# Designing a minibinder for an Arthrobacter universal stress protein

How do you cover a greasy patch without stranding the charges around it? This site on a universal stress protein from an unclassified Arthrobacter mixes hydrophobic side chains with acidic loops and exposed backbone, and any polar group a binder buries will need a partner to replace water.

The target sequence: MVQSQQPLLVAVYPGQPPAVVAEAAHLATAMNCPLVCAYANPTRYPVTESLDGSVDSAPLDPDFMDDDGDTFPVKLAARLGKQLDPLHVQWRALLLAGDAAAALARCAEIIHPSMIVIGTSTDNHSPLHKILSRSVAVKLARAQRCSVLVVPVHHAAQAQDGQ

The starting binder, a 70-residue helical minibinder: SETERRLRVYEPRLRESLGFNLPVIRAILVRKGLPVAESERAYVERIVERRLSLRRAAVEAELAAARRAN

This is the structural model for those sequences.
């Protein structure tokens, strides 16, 4: 029997704690489905959407030196590969643009993931990192056709378990 | 026209997306030394005008290509 393999969609960004991707990979393995690791570049805005869920984008500031903002960050891809390749989960990197919640909601309308996985903000209370804010979860819930899983990222909780 | 229909669908989506980007737009205006309250709307409208112009051209090229394929 051939099943429709809806991917899991996980929000990623440079400097993200590895626990979020680790939990998403664990779930993808348990569900025997692929994992899409999406990064929304906040300095750009989407212009055109592609069938694979990626977007063409343009810089919000055309005067700013836009190094390679139209490509997935090389160091982030390398970190994901180092973390995910040993787990033998099928995964791919996906480049989005703009506000993370809006970008993930639009992407979900295109690729129809079974679940969207996001992390919380950092435990140092970096209060307005929009990928991890409460408004990200609310925006996704309002527009969503799939479940949203919020992975808590907290130094104290991890220290309790491991120490 | 089909072009006008597609632009009517595209523009609200673009404006909604840019609305979520307002904090970054404000940061850009501050970096450029421009007054945020007086500049924010004009900045957004310039992006919208440029994107609608480019989108119209792209849609018309797609429709012309589709007519040649028939």
């Amino acid at each position: 029997m051939v099943q429709s393999q809806q991917p899991l969609l996980v929000a990623v960004y440079p400097g993200q704690p590895p626990a979020v991707v680790a939990e998403a990979a664990h779930l993808a393995t348990a569900m025997n489905c692929p994992l899409v690791c999406a990064y929304a570049n906040p300095t750009r805005y989407p212009v055109t959407e592609s069938l694979d869920g990626s977007v063409d984008s343009a810089p919000l500031d055309p005067d700013f030196m836009d190094d390679d903002g139209d490509t997935f960050p090389v160091k982030l891809a390398a970190r994901l590969g180092k973390q995910l390749d040993p787990l033998h989960v099928q995964w791919r990197a996906l480049l989005l643009a703009g506000d993370a919640a809006a970008a993930l909601a639009r992407c979900a309308e295109i690729i129809h993931p079974s679940m969207i996985v996001i992390g919380t903000s950092t435990d140092n209370h970096s209060p307005l990192h929009k990928i991890l804010s409460r408004s990200v979860a609310v925006k996704l819930a309002r527009a969503q056709r799939c479940s949203v899983l919020v992975v808590p990222v907290h130094h104290a909780a991890q220290a309790q378990d491991g120490q | 026209s089909e072009t006008e229909r597609r632009l009517r669908v595209y523009e609200p989506r673009l404006r909604e997306s840019l609305g979520f980007n307002l904090p970054v737009i404000r940061a850009i205006l501050v970096r450029k030394g421009l007054p945020v309250a007086e500049s924010e709307r004009a900045y957004v409208e310039r992006i919208v005008e440029r994107r609608l112009s480019l989108r119209r051209a792209a849609v018309e090229a797609e429709l012309a290509a589709a007519r040649r394929a028939n």

All structures here are computed, and the effect of each change is inferred from a model's assessment of the interface, not measured.

The binder's first helix lies across the target's Tyr45 and Leu60 and reaches its Asp61 and Asp63, while the second helix meets Tyr45 from another side. Each mutant is built on the best design so far, which we call the parent.

1. The first mutant changes arginine 13 to aspartate, phenylalanine 20 to leucine and asparagine 21 to lysine. It is predicted to bind far worse. The binder's Arg13 sat near a like charge, the target's Arg106, but Asp13 finds no steady partner. Leu20 loses the phenylalanine's packing against the target's Asp99 and Ala102, and Lys21 only grazes its Leu60. The whole binder sits differently, and no single substitution can be blamed.

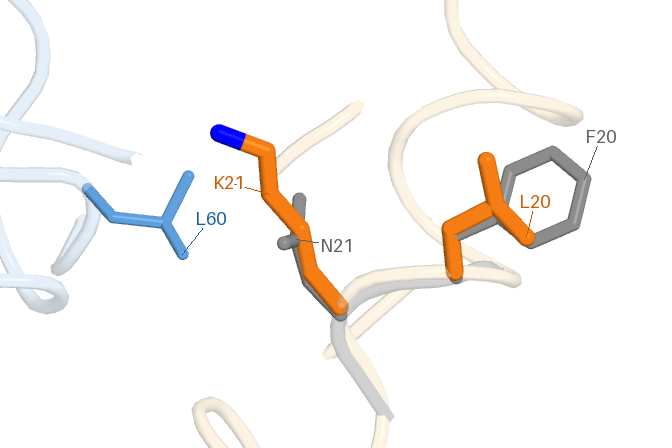
Asparagine 21 to lysine and phenylalanine 20 to leucine near the target's Leu60, with the old binder laid onto the new pose, old side chains gray, new ones orange and target residues blue. Each close-up shows one of several predicted models, with close polar atoms joined by dashes; the text follows the consensus of the predictions, so the two can differ.

2. Changing tyrosine 10 to arginine, arginine 31 to glutamate and isoleucine 47 to valine sharply weakens predicted binding. In the parent, these residues respectively hydrogen-bond to the target's Val47 backbone, pair with its Asp61 and pack against its Tyr45. Glu31 would put acid beside acid, a plausible liability, but the model cannot place this mutant reliably.

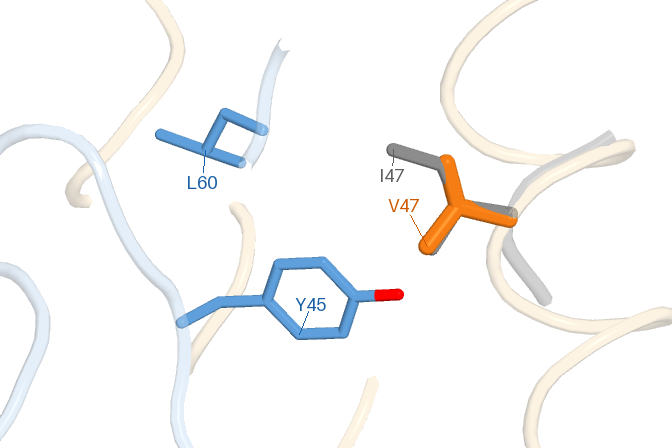
Isoleucine 47 to valine by the target's Tyr45 and Leu60, overlaid on the parent's pose.

3. With tyrosine 10 to phenylalanine, arginine 31 to glutamine and tyrosine 43 to alanine, modelled binding seems far weaker than the parent's. The binder gives up the hydroxyls that reached the target's backbone at Val47 and Leu60, along with a charge facing its Asp61. No dependable pose emerges, and these losses cannot be weighed separately.

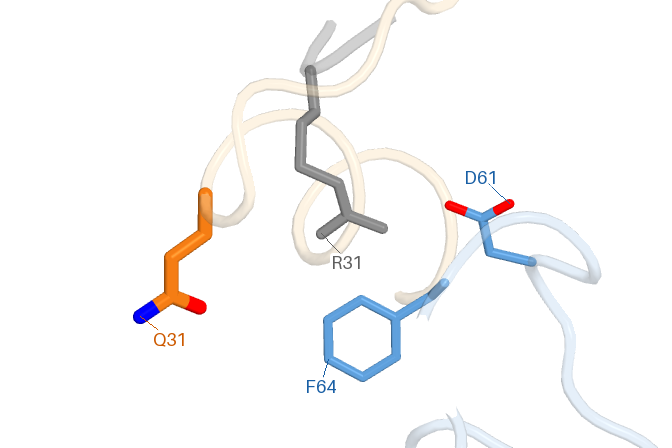
Arginine 31 to glutamine by the target's Asp61 and Phe64, overlaid on the parent's pose.

4. For glutamate 16 to serine, the computed interface is much worse. The binder's Glu16 has no lasting contact with the target, so contacts do not explain why the docking becomes uncertain. Serine is a poorer helix former, which might matter here.

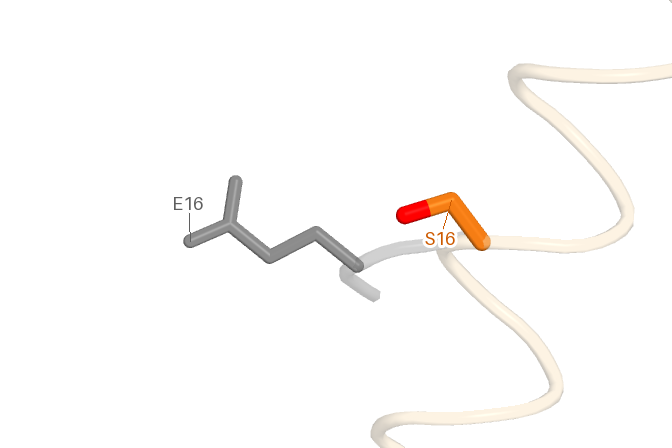
Glutamate 16 to serine, with no target residue close enough to draw.

5. Leucine 14 to glutamate greatly weakens binding in the prediction. The binder's Leu14 rests against the ring of the target's Tyr45. A carboxylate is costly to strip of water and probably suits that spot poorly, though there is no trustworthy pose to inspect.

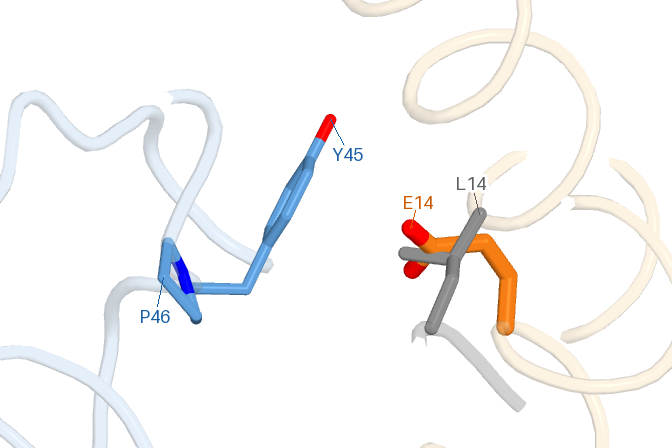
Leucine 14 to glutamate beside the target's Tyr45 and Pro46.

6. Predicted affinity after arginine 51 to lysine looks far below the parent's. The binder's Arg51 hydrogen-bonds to the target's Tyr45 and packs against both Tyr45 and Val47. Lysine keeps the charge, yet the binder's placement becomes doubtful, suggesting that arginine's reach and flat guanidinium group matter.

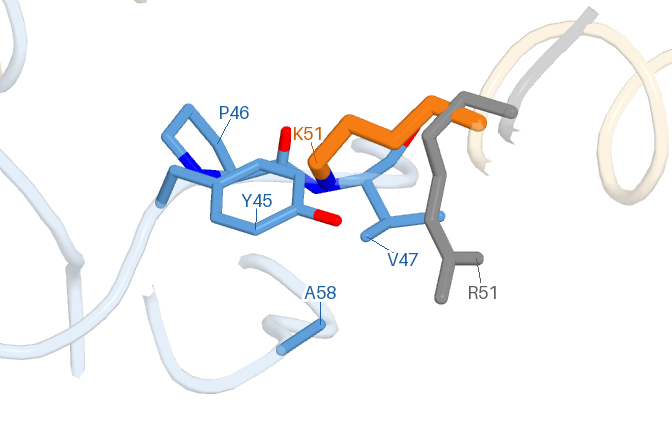
Arginine 51 to lysine by the target's Tyr45, Pro46 and Val47, overlaid on the parent's pose.

7. The serine 17 to leucine mutant is expected to bind much worse. The binder's Ser17 only brushes the target's Pro46. A larger hydrophobic side chain could in principle fill that gap, but the model finds no convincing arrangement, and the old contact does not tell us why.

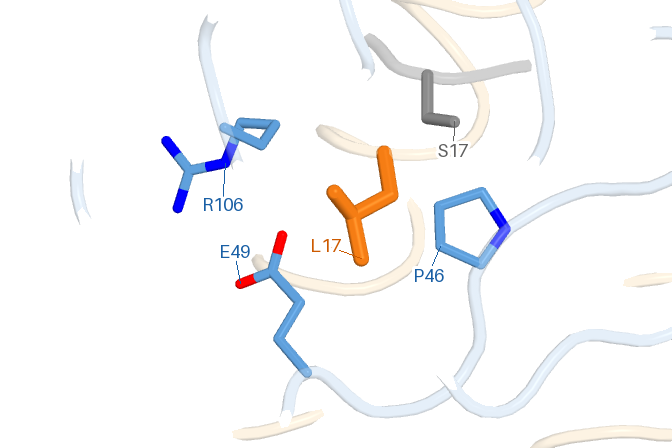
Serine 17 to leucine near the target's Pro46, Glu49 and Arg106.

8. Together, leucine 14 to isoleucine, serine 17 to glutamate and lysine 32 to arginine cut predicted binding steeply. They reshape a contact with the target's Tyr45, add charge near its Pro46 and alter the side chain bridging its Asp61 and Asp63. Two of the substitutions are conservative, but without a reliable pose none can be cleared.

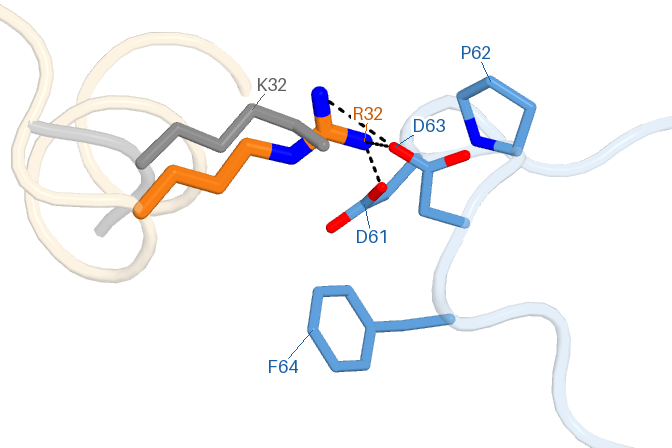
Lysine 32 to arginine beside the target's loop from Asp61 to Phe64.

9. With arginine 13 to leucine, computed binding falls far short of the parent's. Removing the positive charge near the target's Arg106 should ease repulsion, yet the binder no longer docks with any certainty. As in the first mutant, losing Arg13 brings no benefit, and the parent's contacts offer no explanation.

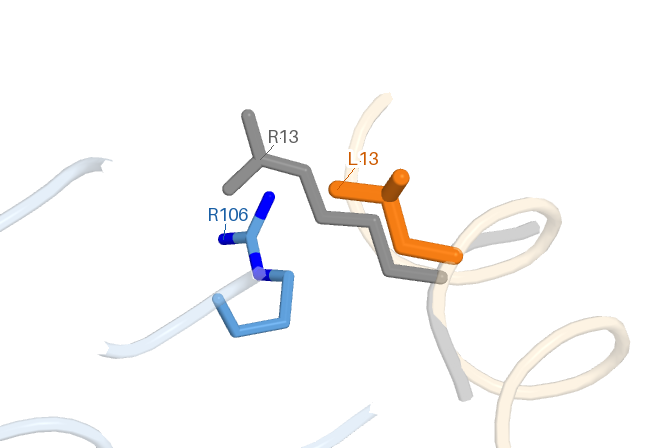
Arginine 13 to leucine near the target's Arg106, overlaid on the parent's pose.

10. The mutant combining serine 17 to isoleucine, asparagine 21 to leucine and alanine 27 to lysine is predicted to bind better. Ile17 packs against the target's Pro46 and Arg106, and Leu21 adds its Tyr45 and Gly98 to the existing Leu60 contact. Lys27 has no steady partner, while the binder's Arg13 gains a salt bridge to the target's Glu49. Fuller packing may explain the gain, although leucine alone at 17 fared badly and no substitution is isolated here. All three carry forward in the new parent.

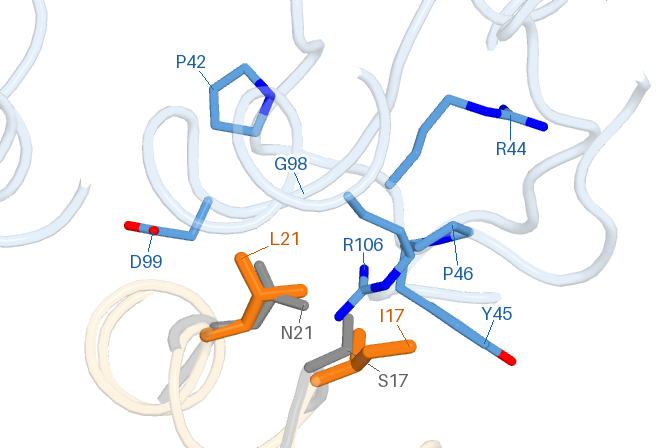
Asparagine 21 to leucine and serine 17 to isoleucine among target residues including Tyr45, Pro46, Gly98 and Arg106.

11. Arginine 55 to histidine strongly weakens modelled binding. The binder's Arg55, on the second helix, makes only glancing contact with the target's Val47. Histidine is shorter and mostly neutral, but so slight a contact hardly accounts for the loss of a credible pose.

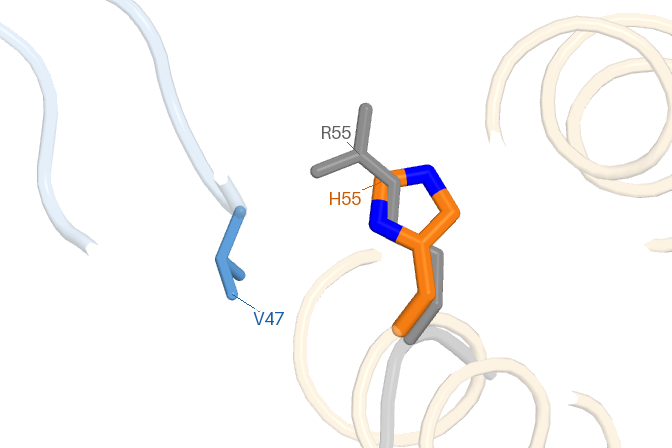
Arginine 55 to histidine near the target's Val47, overlaid on the parent's pose.

12. For tyrosine 10 to alanine, predicted affinity seems much lower than the parent's. The binder's Tyr10 now just skims the target's Val47, and alanine makes no steady contact. The binder shifts, and its Arg51 loses the hydrogen bond to the target's Tyr45. The ring may therefore help position the binder more than its light contact suggests.

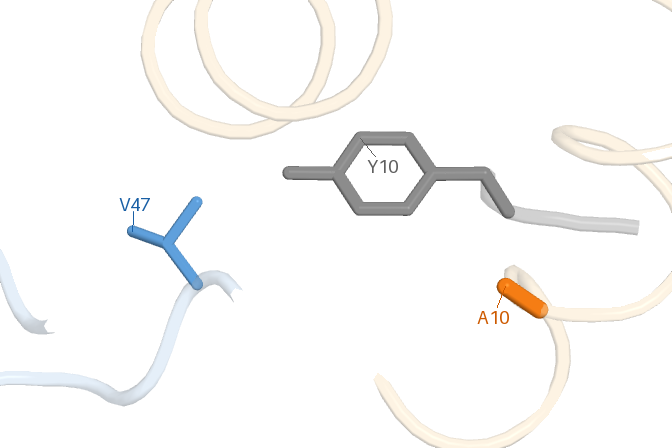
Tyrosine 10 to alanine near the target's Val47.

13. The lysine 27 to arginine mutant binds far worse in the model. Both side chains are positive, and neither keeps a contact with the target, so the contacts leave this drop unexplained.

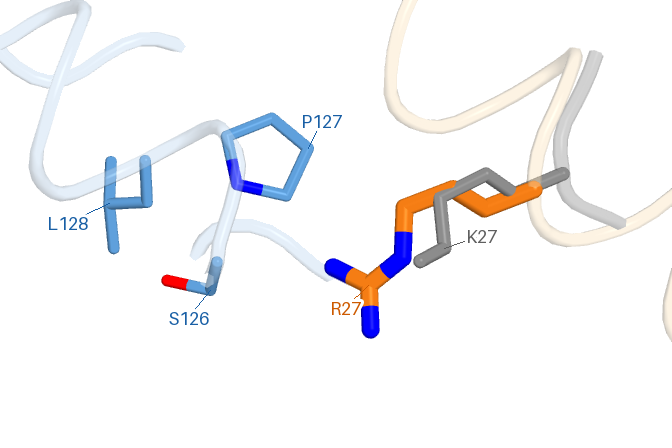
Lysine 27 to arginine with the target's Ser126, Pro127 and Leu128.

14. Phenylalanine 20 to aspartate strengthens predicted binding. The ring lay against the target's Asp99 and Ala102. Asp20 still touches Asp99, despite their like charges, and forms a salt bridge to the target's Lys139, which may outweigh the repulsion. The binder's Arg31 also picks up packing against the target's Phe64. This mutant becomes the parent.

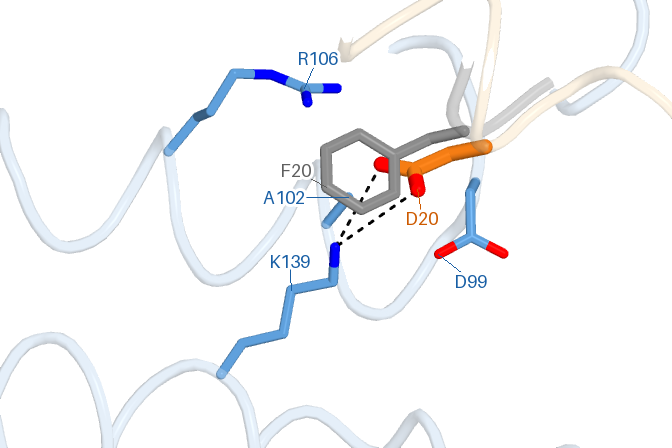
Phenylalanine 20 to aspartate among the target's Asp99, Ala102, Arg106 and Lys139.

15. With isoleucine 47 to phenylalanine, arginine 51 to methionine and arginine 55 to methionine, expected binding is far below the parent's. All three lie on the second helix, facing the target around Tyr45 and Val47. Methionine cannot reproduce Arg51's hydrogen bonding, and phenylalanine may crowd Tyr45, but the pose is too uncertain to confirm either idea.

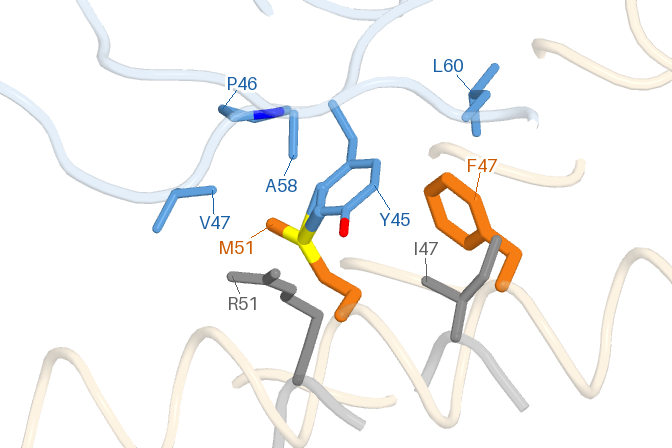
Arginine 51 to methionine and isoleucine 47 to phenylalanine around the target's Tyr45, Val47 and Leu60.

16. Arginine 55 to histidine, tried on the current parent, is predicted to bind about equally well. Light contacts with the target's Val47 and Thr48 disappear at no clear cost. The same substitution was very damaging in mutant 11, so its effect seems to depend on the background, which now includes the binder's Asp20. The parent keeps Arg55.

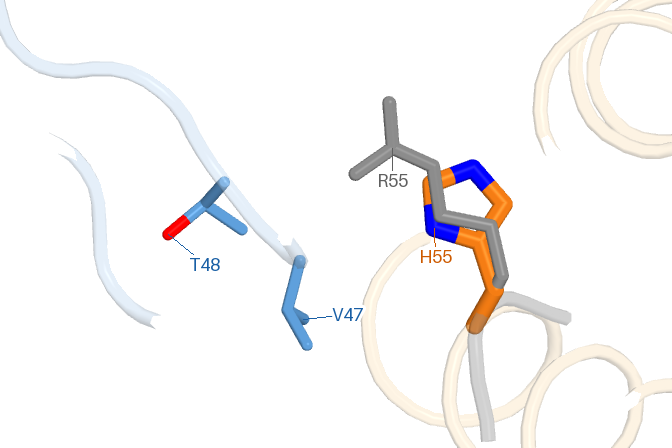
Arginine 55 to histidine near the target's Val47 and Thr48.

17. Leucine 21 to glutamine strengthens computed binding. Leucine packed against the target's Pro42, Tyr45, Leu60, Gly98 and Asp99. Glutamine keeps the last three and hydrogen-bonds to the backbone of Pro42 and Arg44, probably satisfying polar groups that leucine could only cover and the shorter asparagine did not reach. The binder's Asp20 now touches the target's Ala102, losing both the Lys139 bridge and the close like-charge pairing with Asp99, and its Arg31 leaves the target's Phe64. Gln21 joins the parent.

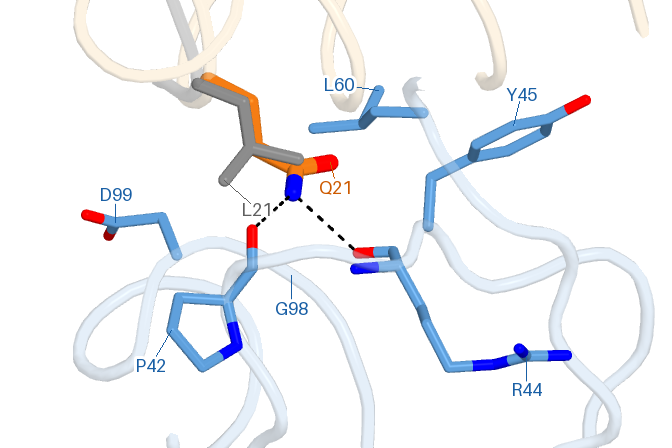
Leucine 21 to glutamine among the target's Pro42, Arg44, Tyr45, Leu60, Gly98 and Asp99.

18. After lysine 32 to tyrosine, tyrosine 43 to leucine and arginine 51 to serine, modelled affinity appears far lower than the parent's. The binder sheds the groups that formed salt bridges to the target's Asp61 and Asp63 and hydrogen bonds to its Leu60 backbone and Tyr45. No firm pose remains, and any of these losses could contribute.

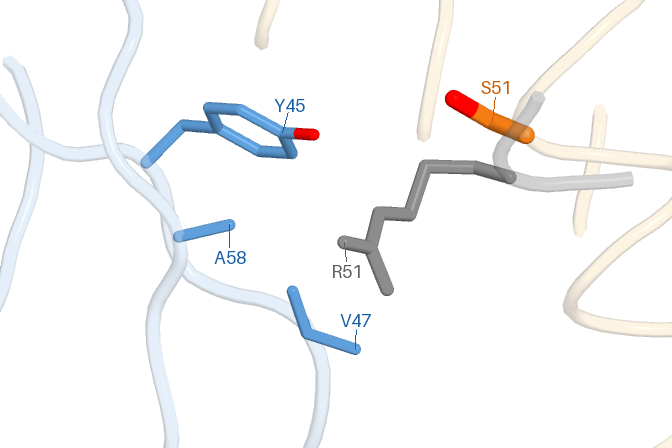
Arginine 51 to serine by the target's Tyr45, Val47 and Ala58, overlaid on the parent's pose.

19. For glutamine 21 to isoleucine, the predicted interface is far worse. Ile21 still packs against the target's Leu60, Gly98 and Asp99, and the binder's Arg31 regains the target's Phe64, but the backbone hydrogen bonds vanish. With packing largely preserved, this supports the idea that glutamine's amide is what earns its place.

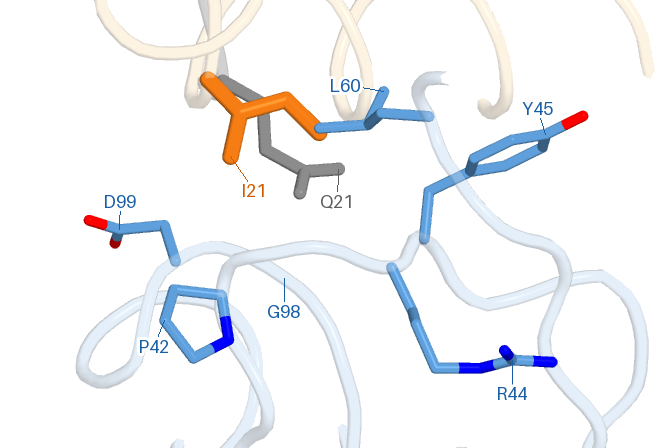
Glutamine 21 to isoleucine among the target's Pro42, Arg44, Tyr45, Leu60, Gly98 and Asp99.

The best design is mutant 17, which carries Ile17, Asp20, Gln21 and Lys27. It has a confidently modelled interface and is predicted to bind far better than the starting binder.

Its sequence: SETERRLRVYEPRLREILGDQLPVIRKILVRKGLPVAESERAYVERIVERRLSLRRAAVEAELAAARRAN

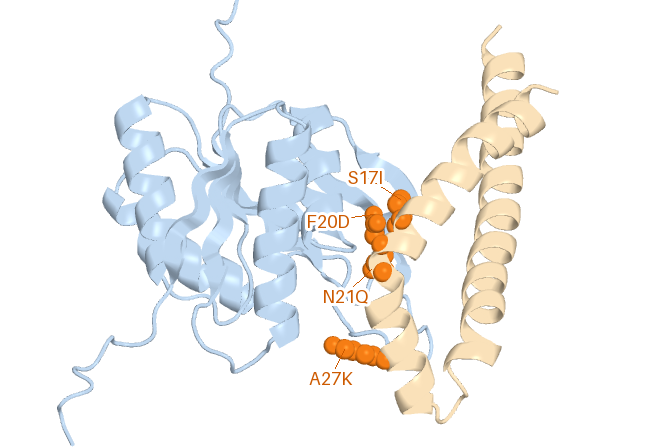
The final complex, with the target pale blue, the binder pale orange and side chains that differ from the start as orange spheres.

So what does this target want? The predictions favor hydrophobic cover for its Tyr45, from the binder's Leu14, Leu18 and Ile47, and for its Leu60, from Val24, Ile25 and Ile28. The binder's Ile17 extends that cover to the target's Pro46, though it was never tested alone.

Around this packing, they favor well-placed polar groups. Glutamine at binder position 21 bonds to the target's backbone, as does tyrosine at 43, and arginine at 51 holds the target's Tyr45. Positive side chains at binder positions 31 and 32 meet the target's acidic loop, and the binder's Arg13 pairs with the target's Glu49. Aspartate is preferred to phenylalanine at 20, although its salt bridge does not persist.

The models argue against an acid at binder position 14, a purely hydrophobic residue at 21, alanine in place of Tyr10, and even lysine in place of Arg51. They also advise care at positions 16 and 27, where substitutions outside the steady contacts bring large predicted losses.